A nanobody on the N-terminal region of Vibrio Rnk: a worked example in interface design

The target is the N-terminal part of Rnk, a protein from Vibrio, and the binder is a nanobody of 114 residues. Both structures and outcomes here are computed, not measured: every verdict on binding comes from how a structure prediction model scored the interface. Residues are numbered sequentially along each chain, so nanobody positions do not follow antibody numbering schemes.

Target sequence: MPKSITITTVDYQHISSLLDNMPTLTEDMTQLEDEINRAEIVSPHEIKNNIVTMNSTVSFKFTDEDDVIEKILVYPHQVNSNQHISILAPIGMALLGLKIGQSIDWALPNGKRKTIQIIDVIYQPETSIP

Starting nanobody: QVQLQESGGGLVQAGGSLRLSCAASGSTFGIDAYGWYRQAPGKQREFVAISVRKRNGYAGSVKGRFTISRDNAKNTVYLQMNSLEPEDTAVYYCNVVQGDAEYWGQGTQVTVSA

Co-folded model of the target and the binder:
């Protein structure tokens, strides 16, 4: 079942530019393209604060594991520590546009499937927009 | 730096079509995105459509009925509006994003009568 997400116009713009600058798209990048093409798009001031946006700090877990993981979802050029996860990484692609409590299945390259659940959006940049 | 001029609004009966145009002038190098927004009386401005290079995106309420397009040689963006409904009545604004800057047009009125 295809994932339905909500993204801001700003994130749509930047992700679209990122994909358009790729000479070829990997299978994962094509999946991201499909997700944004079907996404509900809203202005930054319209997005609810419980949705994972670019540059959000998000806590999530794999449902078959107890550990809660905290990452900052970023563009590739912003990655500079283990706390960052790129939008182009498979887990990063899975996180975008999900809301607190939402789960999604994501197929790993080895054929295994994982279920990710969003626990909290600790920081969302759009929250500071007047 | 960037000036935007919308045109093409007007009165149309439900089920009809209109095509809006927005011409960008001034310092137009490096425009990242064109957008259309609308504001009905007593409501906040809402997103309608966005064009980023080769990709177009739409608000859910207009998907399938409206089409954004652009002519980069003319620095002009269009909004083709089909199957119009009275709830589409609003002032439609063109928007341009260039780096960190946003620019807005003055708006064009679209009125859809029952």
């Amino acid at each position: 079942m295809p994932k339905s997400i909500t993204i801001t116009t700003v994130d749509y713009q930047h992700i679209s530019s990122l994909l358009d600058n790729m000479p070829t798209l990997t299978e994962d990048m094509t999946q991201l393209e499909d997700e944004i093409n079907r996404a509900e798009i809203v202005s930054p001031h319209e997005i609810k604060n419980n949705i994972v946006t670019m540059n959000s700090t998000v806590s999530f877990k794999f449902t078959d594991e107890d550990d809660v993981i905290e990452k900052i979802l970023v563009y590739p050029h912003q990655v500079n520590s283990n706390q960052h996860i790129s939008i182009l990484a498979p887990i990063g692609m899975a996180l975008l546009g999900l809301k607190i409590g939402q789960s999604i299945d994501w197929a790993l390259p080895n054929g295994k499937r994982k279920t990710i659940q969003i626990i909290d959006v600790i920081y969302q940049p759009e929250t500071s927009i007047p | 730096q960037v000036q935007l001029q919308e045109s093409g609004g007007g009165l149309v009966q439900a089920g009809g079509s209109l095509r809006l145009s927005c011409a960008a002038s001034g310092s137009t190098f490096g425009i990242d995105a064109y957008g259309w927004y609308r504001q009905a009386p007593g409501k906040q401005r809402e997103f309608v459509a966005i064009s980023v290079r080769k990709r177009n995106g739409y608000a859910g309420s207009v998907k399938g009925r409206f089409t954004i397009s652009r002519d980069n040689a003319k620095n002009t963006v269009y909004l083709q509006m089909n199957s119009l409904e009275p709830e589409d009545t609003a002032v439609y604004y063109c928007n341009v994003v260039q780096g960190d800057a946003e620019y807005w047009g003055q708006g064009t009125q679209v009125t859809v009568s029952a």

In its modelled pose, the starting design rested mainly on helices of the target, and its second binding loop (CDR2) did most of the work. Binder I50 sat against target Y12, and binder V52 lay across target Y12, Q13 and S16. Binder R55 reached an acidic pair, target D20 and E33, and formed salt bridges with both. Binder R53 and K54 also lay near D20. The backbones of binder N56 and G57 hydrogen-bonded to Y12. At the edge, framework residue F47 covered target T9 and I41, and K63 hydrogen-bonded to the backbone of N37. The first and third loops added only light contact, through A33 and V97 against Q13. This design was the first current lead.

The first candidate carried K54R, in CDR2. The lysine had rested against target D20, its positive charge close to the acid. K54R seems to leave predicted affinity intact, so the lead stayed as it was. The new arginine formed a modelled salt bridge with D20. Both side chains are positively charged, which probably explains why the exchange mattered so little.

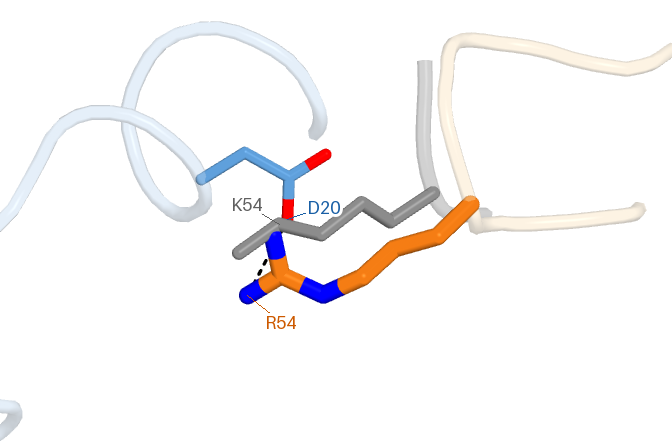
Close-up of K54R, with the old side chain in gray, the new one in orange and target residue D20 in blue. Each close-up shows one of several predicted models, with close polar atoms joined by dashes; the discussion ignores those that don't recur across predictions.

The next candidate carried V52N, at the center of CDR2, where the valine touched target Y12, Q13 and S16. Scoring V52N suggests poorer predicted binding to the target, and the edit was dropped. The model did not settle on a reliable placement for the asparagine, so its contacts cannot be read. A likely reason is that a polar amide is a poor substitute for a greasy side chain lying partly against an aromatic ring.

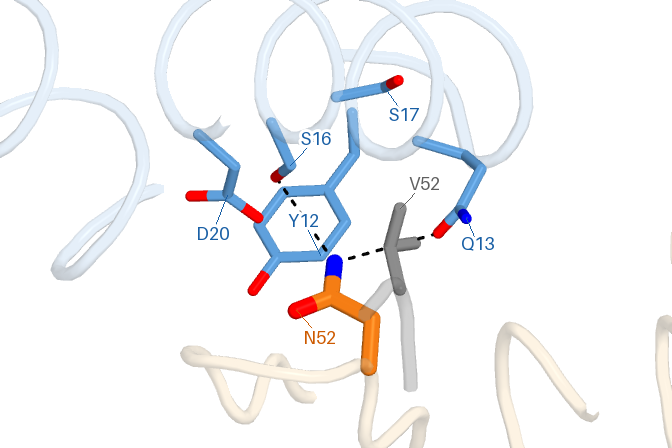
Close-up of V52N beside target residues Y12, Q13, S16, S17 and D20.

I50W/N56L changed two CDR2 positions at once. I50 had packed against target Y12, while N56 had hydrogen-bonded to the same tyrosine through its backbone. In comparison to the current lead, the binder carrying I50W/N56L shows a large predicted loss of affinity for the target, and the lead was kept. Neither new side chain had a dependable modelled position. Tryptophan is much bulkier than isoleucine and may not have fitted, but the two edits were made together and the blame cannot be divided.

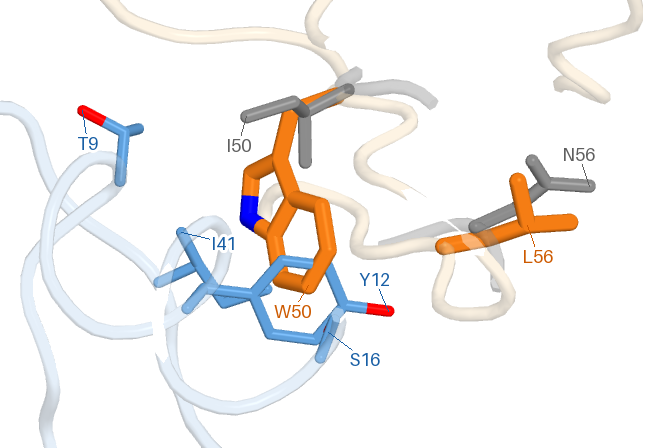
Close-up of I50W/N56L, laid onto the earlier design's pose, with target residues T9, Y12, S16 and I41.

Y58M came next, at the far end of CDR2, where the tyrosine made only glancing contact with target I41. If Y58M is applied to the binder, binding is predicted to stay flat, and the lead did not change. The methionine grazed I41 much as the tyrosine had. With so little contact at stake, the aromatic ring was probably contributing little.

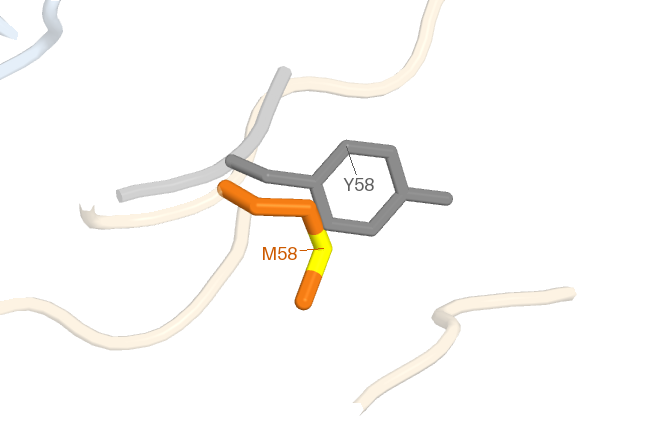
Close-up of Y58M, showing the old and new side chains.

R53L replaced a charged CDR2 residue that lay along target D20 and hydrogen-bonded to target N21. R53L seems to leave predicted affinity intact, and the lead stood. The leucine still lay against D20 but no longer bonded to N21. The hydrogen bond and the positive charge were apparently worth little here, perhaps because other basic residues of the binder remained close to D20.

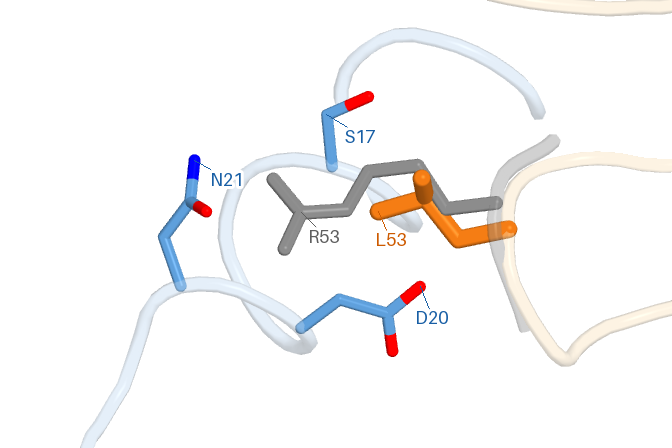
Close-up of R53L with target residues S17, D20 and N21.

K54V/Y58S paired two positions already seen one at a time. K54 lay against target D20, and Y58 brushed I41. Scoring K54V/Y58S suggests much poorer predicted binding to the target, so neither edit was kept. No trustworthy placement emerged for either side chain. Losing the positive charge beside D20 is one plausible cause, but serine at 58 was never tried alone, so the pair must share the result.

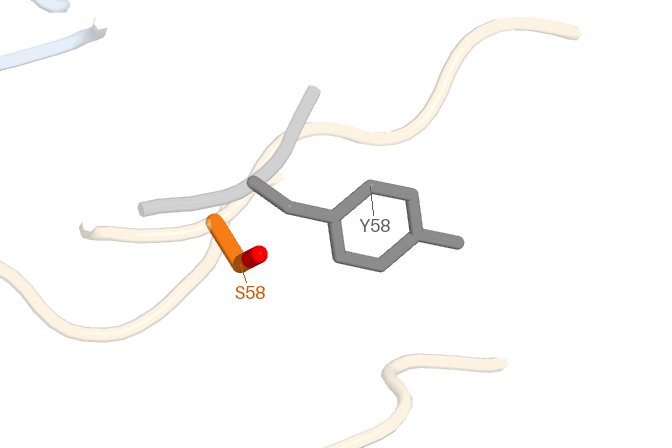
Close-up of Y58S, one of the two edits in this candidate, showing the old and new side chains.

D32N moved to the first loop, CDR1, where the aspartate only grazed target Q13. The edit removed a negative charge while nearly preserving the side chain's size. In comparison to the current lead, the binder carrying D32N shows a predicted loss of affinity for the target, and the aspartate was retained. The asparagine had no reliable modelled position. So slight a contact does not explain the drop; the charge may matter in some way that the contacts do not show.

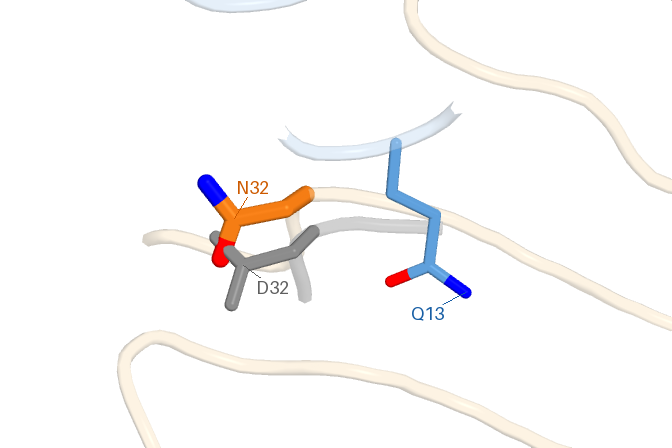
Close-up of D32N with target residue Q13.

R55F/N56Q returned to CDR2. R55 packed on target S16, D20 and E33 and formed salt bridges with the two acids, while the backbone of N56 hydrogen-bonded to Y12. If R55F/N56Q is applied to the binder, binding is predicted to go down, and the lead was kept. The model gave no firm position for either replacement. Phenylalanine cannot pair with acids as arginine does, which probably contributed, though the change at 56 may have as well.

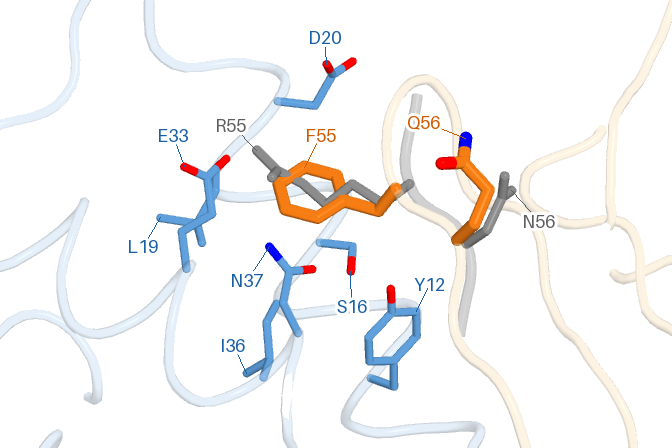
Close-up of R55F/N56Q with target residues Y12, S16, L19, D20, E33, I36 and N37.

V52S brought a second polar residue to position 52, where the valine still lay against target Y12, Q13 and S16. V52S seems to diminish predicted affinity by a large margin, and the valine stayed. The serine's position was not predicted with any confidence. Serine is smaller than valine and lacks its methyl groups, so lost nonpolar contact is the likely reason.

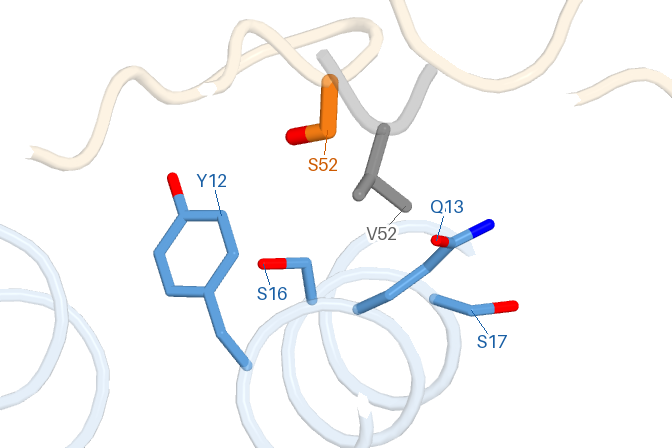
Close-up of V52S with target residues Y12, Q13, S16 and S17.

V52T tested the same valine, with the same three target neighbors, against threonine, which is close to valine in size but has a hydroxyl in place of one methyl. Scoring V52T suggests better predicted binding to the target, and T52 was carried forward in a new current lead. T52 packed on Y12 and S16. Elsewhere, binder R55 gained a hydrogen bond to the backbone of S16 and contact with target I36. Threonine probably suits the spot because it keeps a methyl group while tolerating polar surroundings.

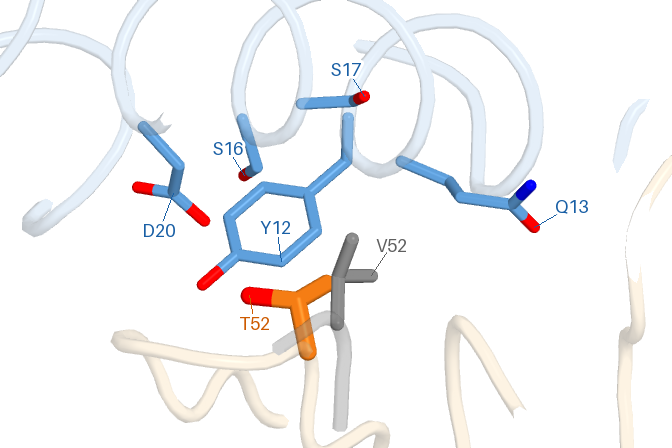
Close-up of V52T with target residues Y12, Q13, S16, S17 and D20.

R55W was made on this new lead. There R55 formed salt bridges with target D20 and E33, hydrogen-bonded to S16 through both that residue's side chain and its backbone, and packed on S16, E33, I36 and N37. In comparison to the current lead, the binder carrying R55W shows a large predicted loss of affinity for the target, so R55 remained. The tryptophan had no dependable placement. It is bulky and uncharged, and so could not replace the arginine's salt bridges to the two acids.

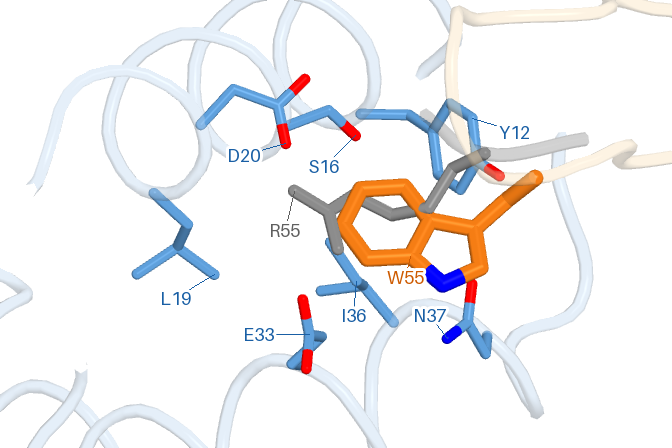
Close-up of R55W with target residues Y12, S16, L19, D20, E33, I36 and N37.

Y58W/A59P altered the end of CDR2, where Y58 lightly touched target A39 and I41 and A59 lightly touched I41. If Y58W/A59P is applied to the binder, binding is predicted to go down sharply, and the lead was unchanged. Neither new residue was placed with confidence. The old contacts were too slight to account for the size of the drop. Proline restricts the backbone and may have disturbed the loop, but the two edits were not separated.

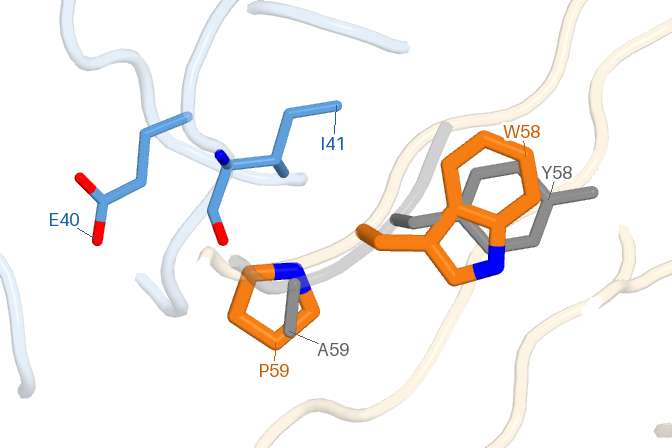
Close-up of Y58W/A59P with target residues E40 and I41.

K54R was then tried again, now alongside T52. K54 still lay against target D20. K54R seems to leave predicted affinity intact, as it had before, and the lysine stayed in the lead. The arginine packed on D20 and formed a salt bridge with it, while R55 lost its contact with I36 and K63 lost a hydrogen bond to the backbone of A39. The gain and the losses may roughly have offset each other.

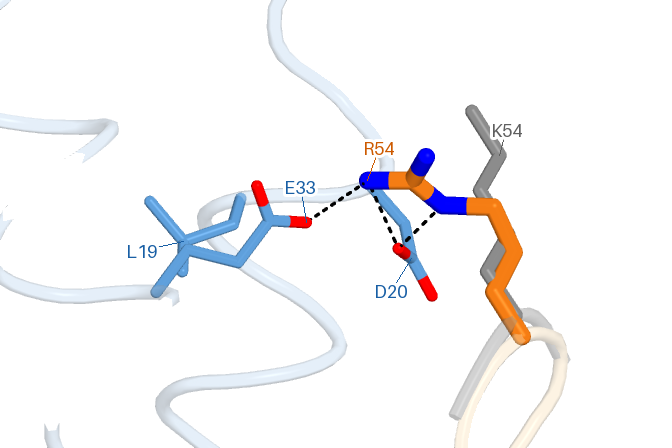
Close-up of K54R in the T52 background, with target residues L19, D20 and E33.

V97P turned to the third loop, CDR3, where the valine only skimmed target Q13. Scoring V97P suggests unchanged predicted binding to the target, and the valine was kept. The proline packed more fully on Q13, but K63 again lost its hydrogen bond to the backbone of A39. Both residues are nonpolar, so a small effect at this lightly used spot is unsurprising.

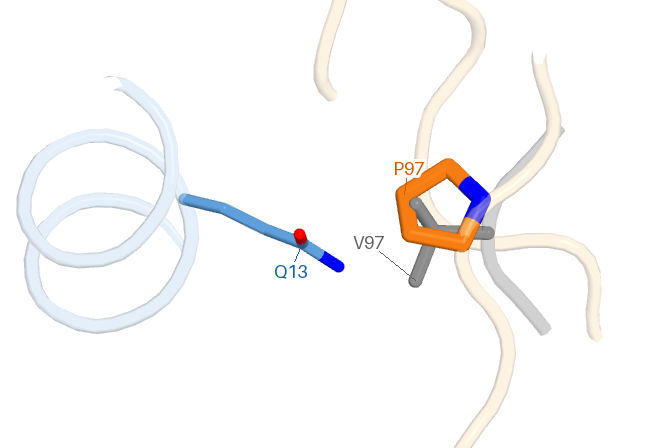
Close-up of V97P with target residue Q13.

K54R/R55N changed two neighbors together. K54 lay against target D20; R55 held the salt bridges to D20 and E33 and the bonds to S16 described above. In comparison to the current lead, the binder carrying K54R/R55N shows a predicted gain in affinity for the target, and both edits were carried forward. R54 now packed on L19, D20, L25 and E33 and formed a salt bridge with E33. N55 hydrogen-bonded to S16 and E33 and packed on Y12, E33 and N37, while T52 gained a hydrogen bond to S16. It seems that R54 took over the charge pairing, leaving the smaller, polar N55 to make hydrogen bonds. R55N was never tried alone, so the gain belongs to the pair.

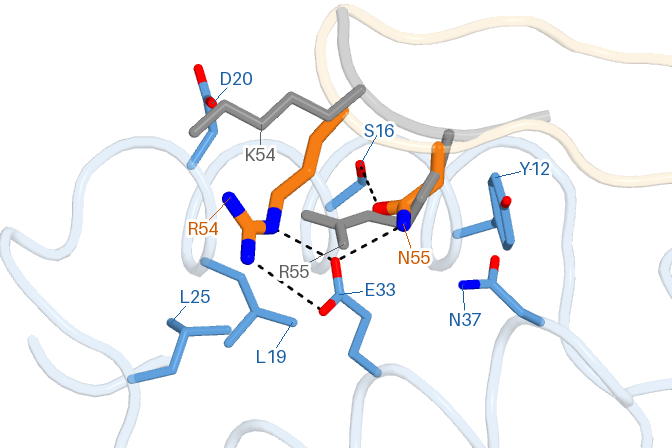
Close-up of K54R/R55N with target residues Y12, S16, L19, D20, L25, E33 and N37.

G99N was made on that lead, in CDR3, at a glycine with no steady contact with the target. If G99N is applied to the binder, binding is predicted to go up, and N99 was carried forward. The asparagine itself made no steady contact either. Its neighbor, binder D100, gained a hydrogen bond to target H14. Asparagine is usually less flexible than glycine and may have helped to settle the loop, but the contacts do not prove it.

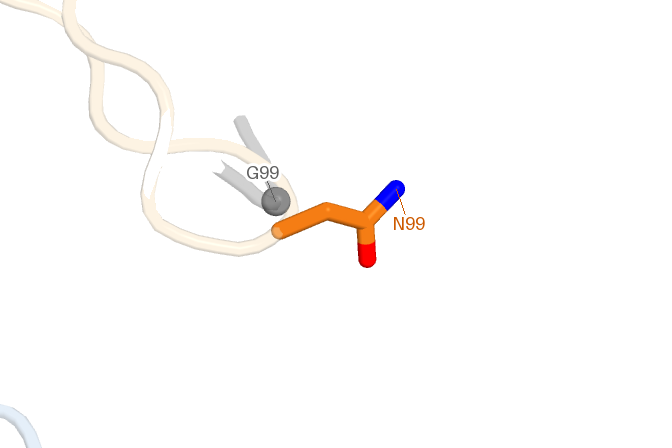
Close-up of G99N, showing the position before and after the edit.

The last lead was the best design overall, and it was predicted to bind far better than the starting nanobody. It carried V52T, K54R, R55N and G99N.

Final nanobody: QVQLQESGGGLVQAGGSLRLSCAASGSTFGIDAYGWYRQAPGKQREFVAISTRRNNGYAGSVKGRFTISRDNAKNTVYLQMNSLEPEDTAVYYCNVVQNDAEYWGQGTQVTVSA

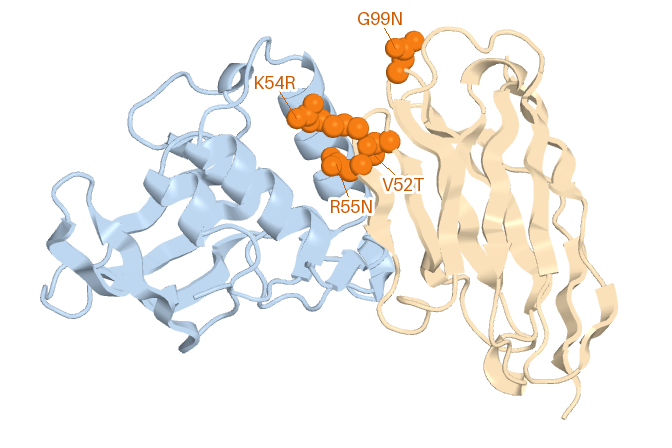
The whole final complex, with the target in pale blue, the nanobody in pale orange and the side chains that differ from the start as orange spheres.

For this target, the predictions favor a binder whose CDR2 carries the interface. Position 52, facing target Y12 and S16, favored a compact side chain with both a methyl and a hydroxyl: threonine outranked valine, while asparagine and serine fell behind. Near target D20 and E33, the binder needs positive charge. Arginine at 54 paired with asparagine at 55 served best, but arginine at 54 alone changed little, so the two are best treated as a unit. Large aromatics at 55 are best avoided, with the caution that phenylalanine was tried only alongside a change at 56.

I50 and the backbone bonds of N56 and G57 to Y12 are worth keeping, although 50 and 56 were changed only in combinations. F47, against T9 and I41, was never tested. D32 is best left alone, for reasons the contacts do not show. Positions 53, 58 and 97 each tolerated a nonpolar replacement, so they offer some freedom, but the combinations involving 58 did poorly. In CDR3, asparagine at 99 was favored, perhaps through D100 and H14. One possible weakness remains in the final model: binder E46 sits close to target E46, two like charges that no edit addressed.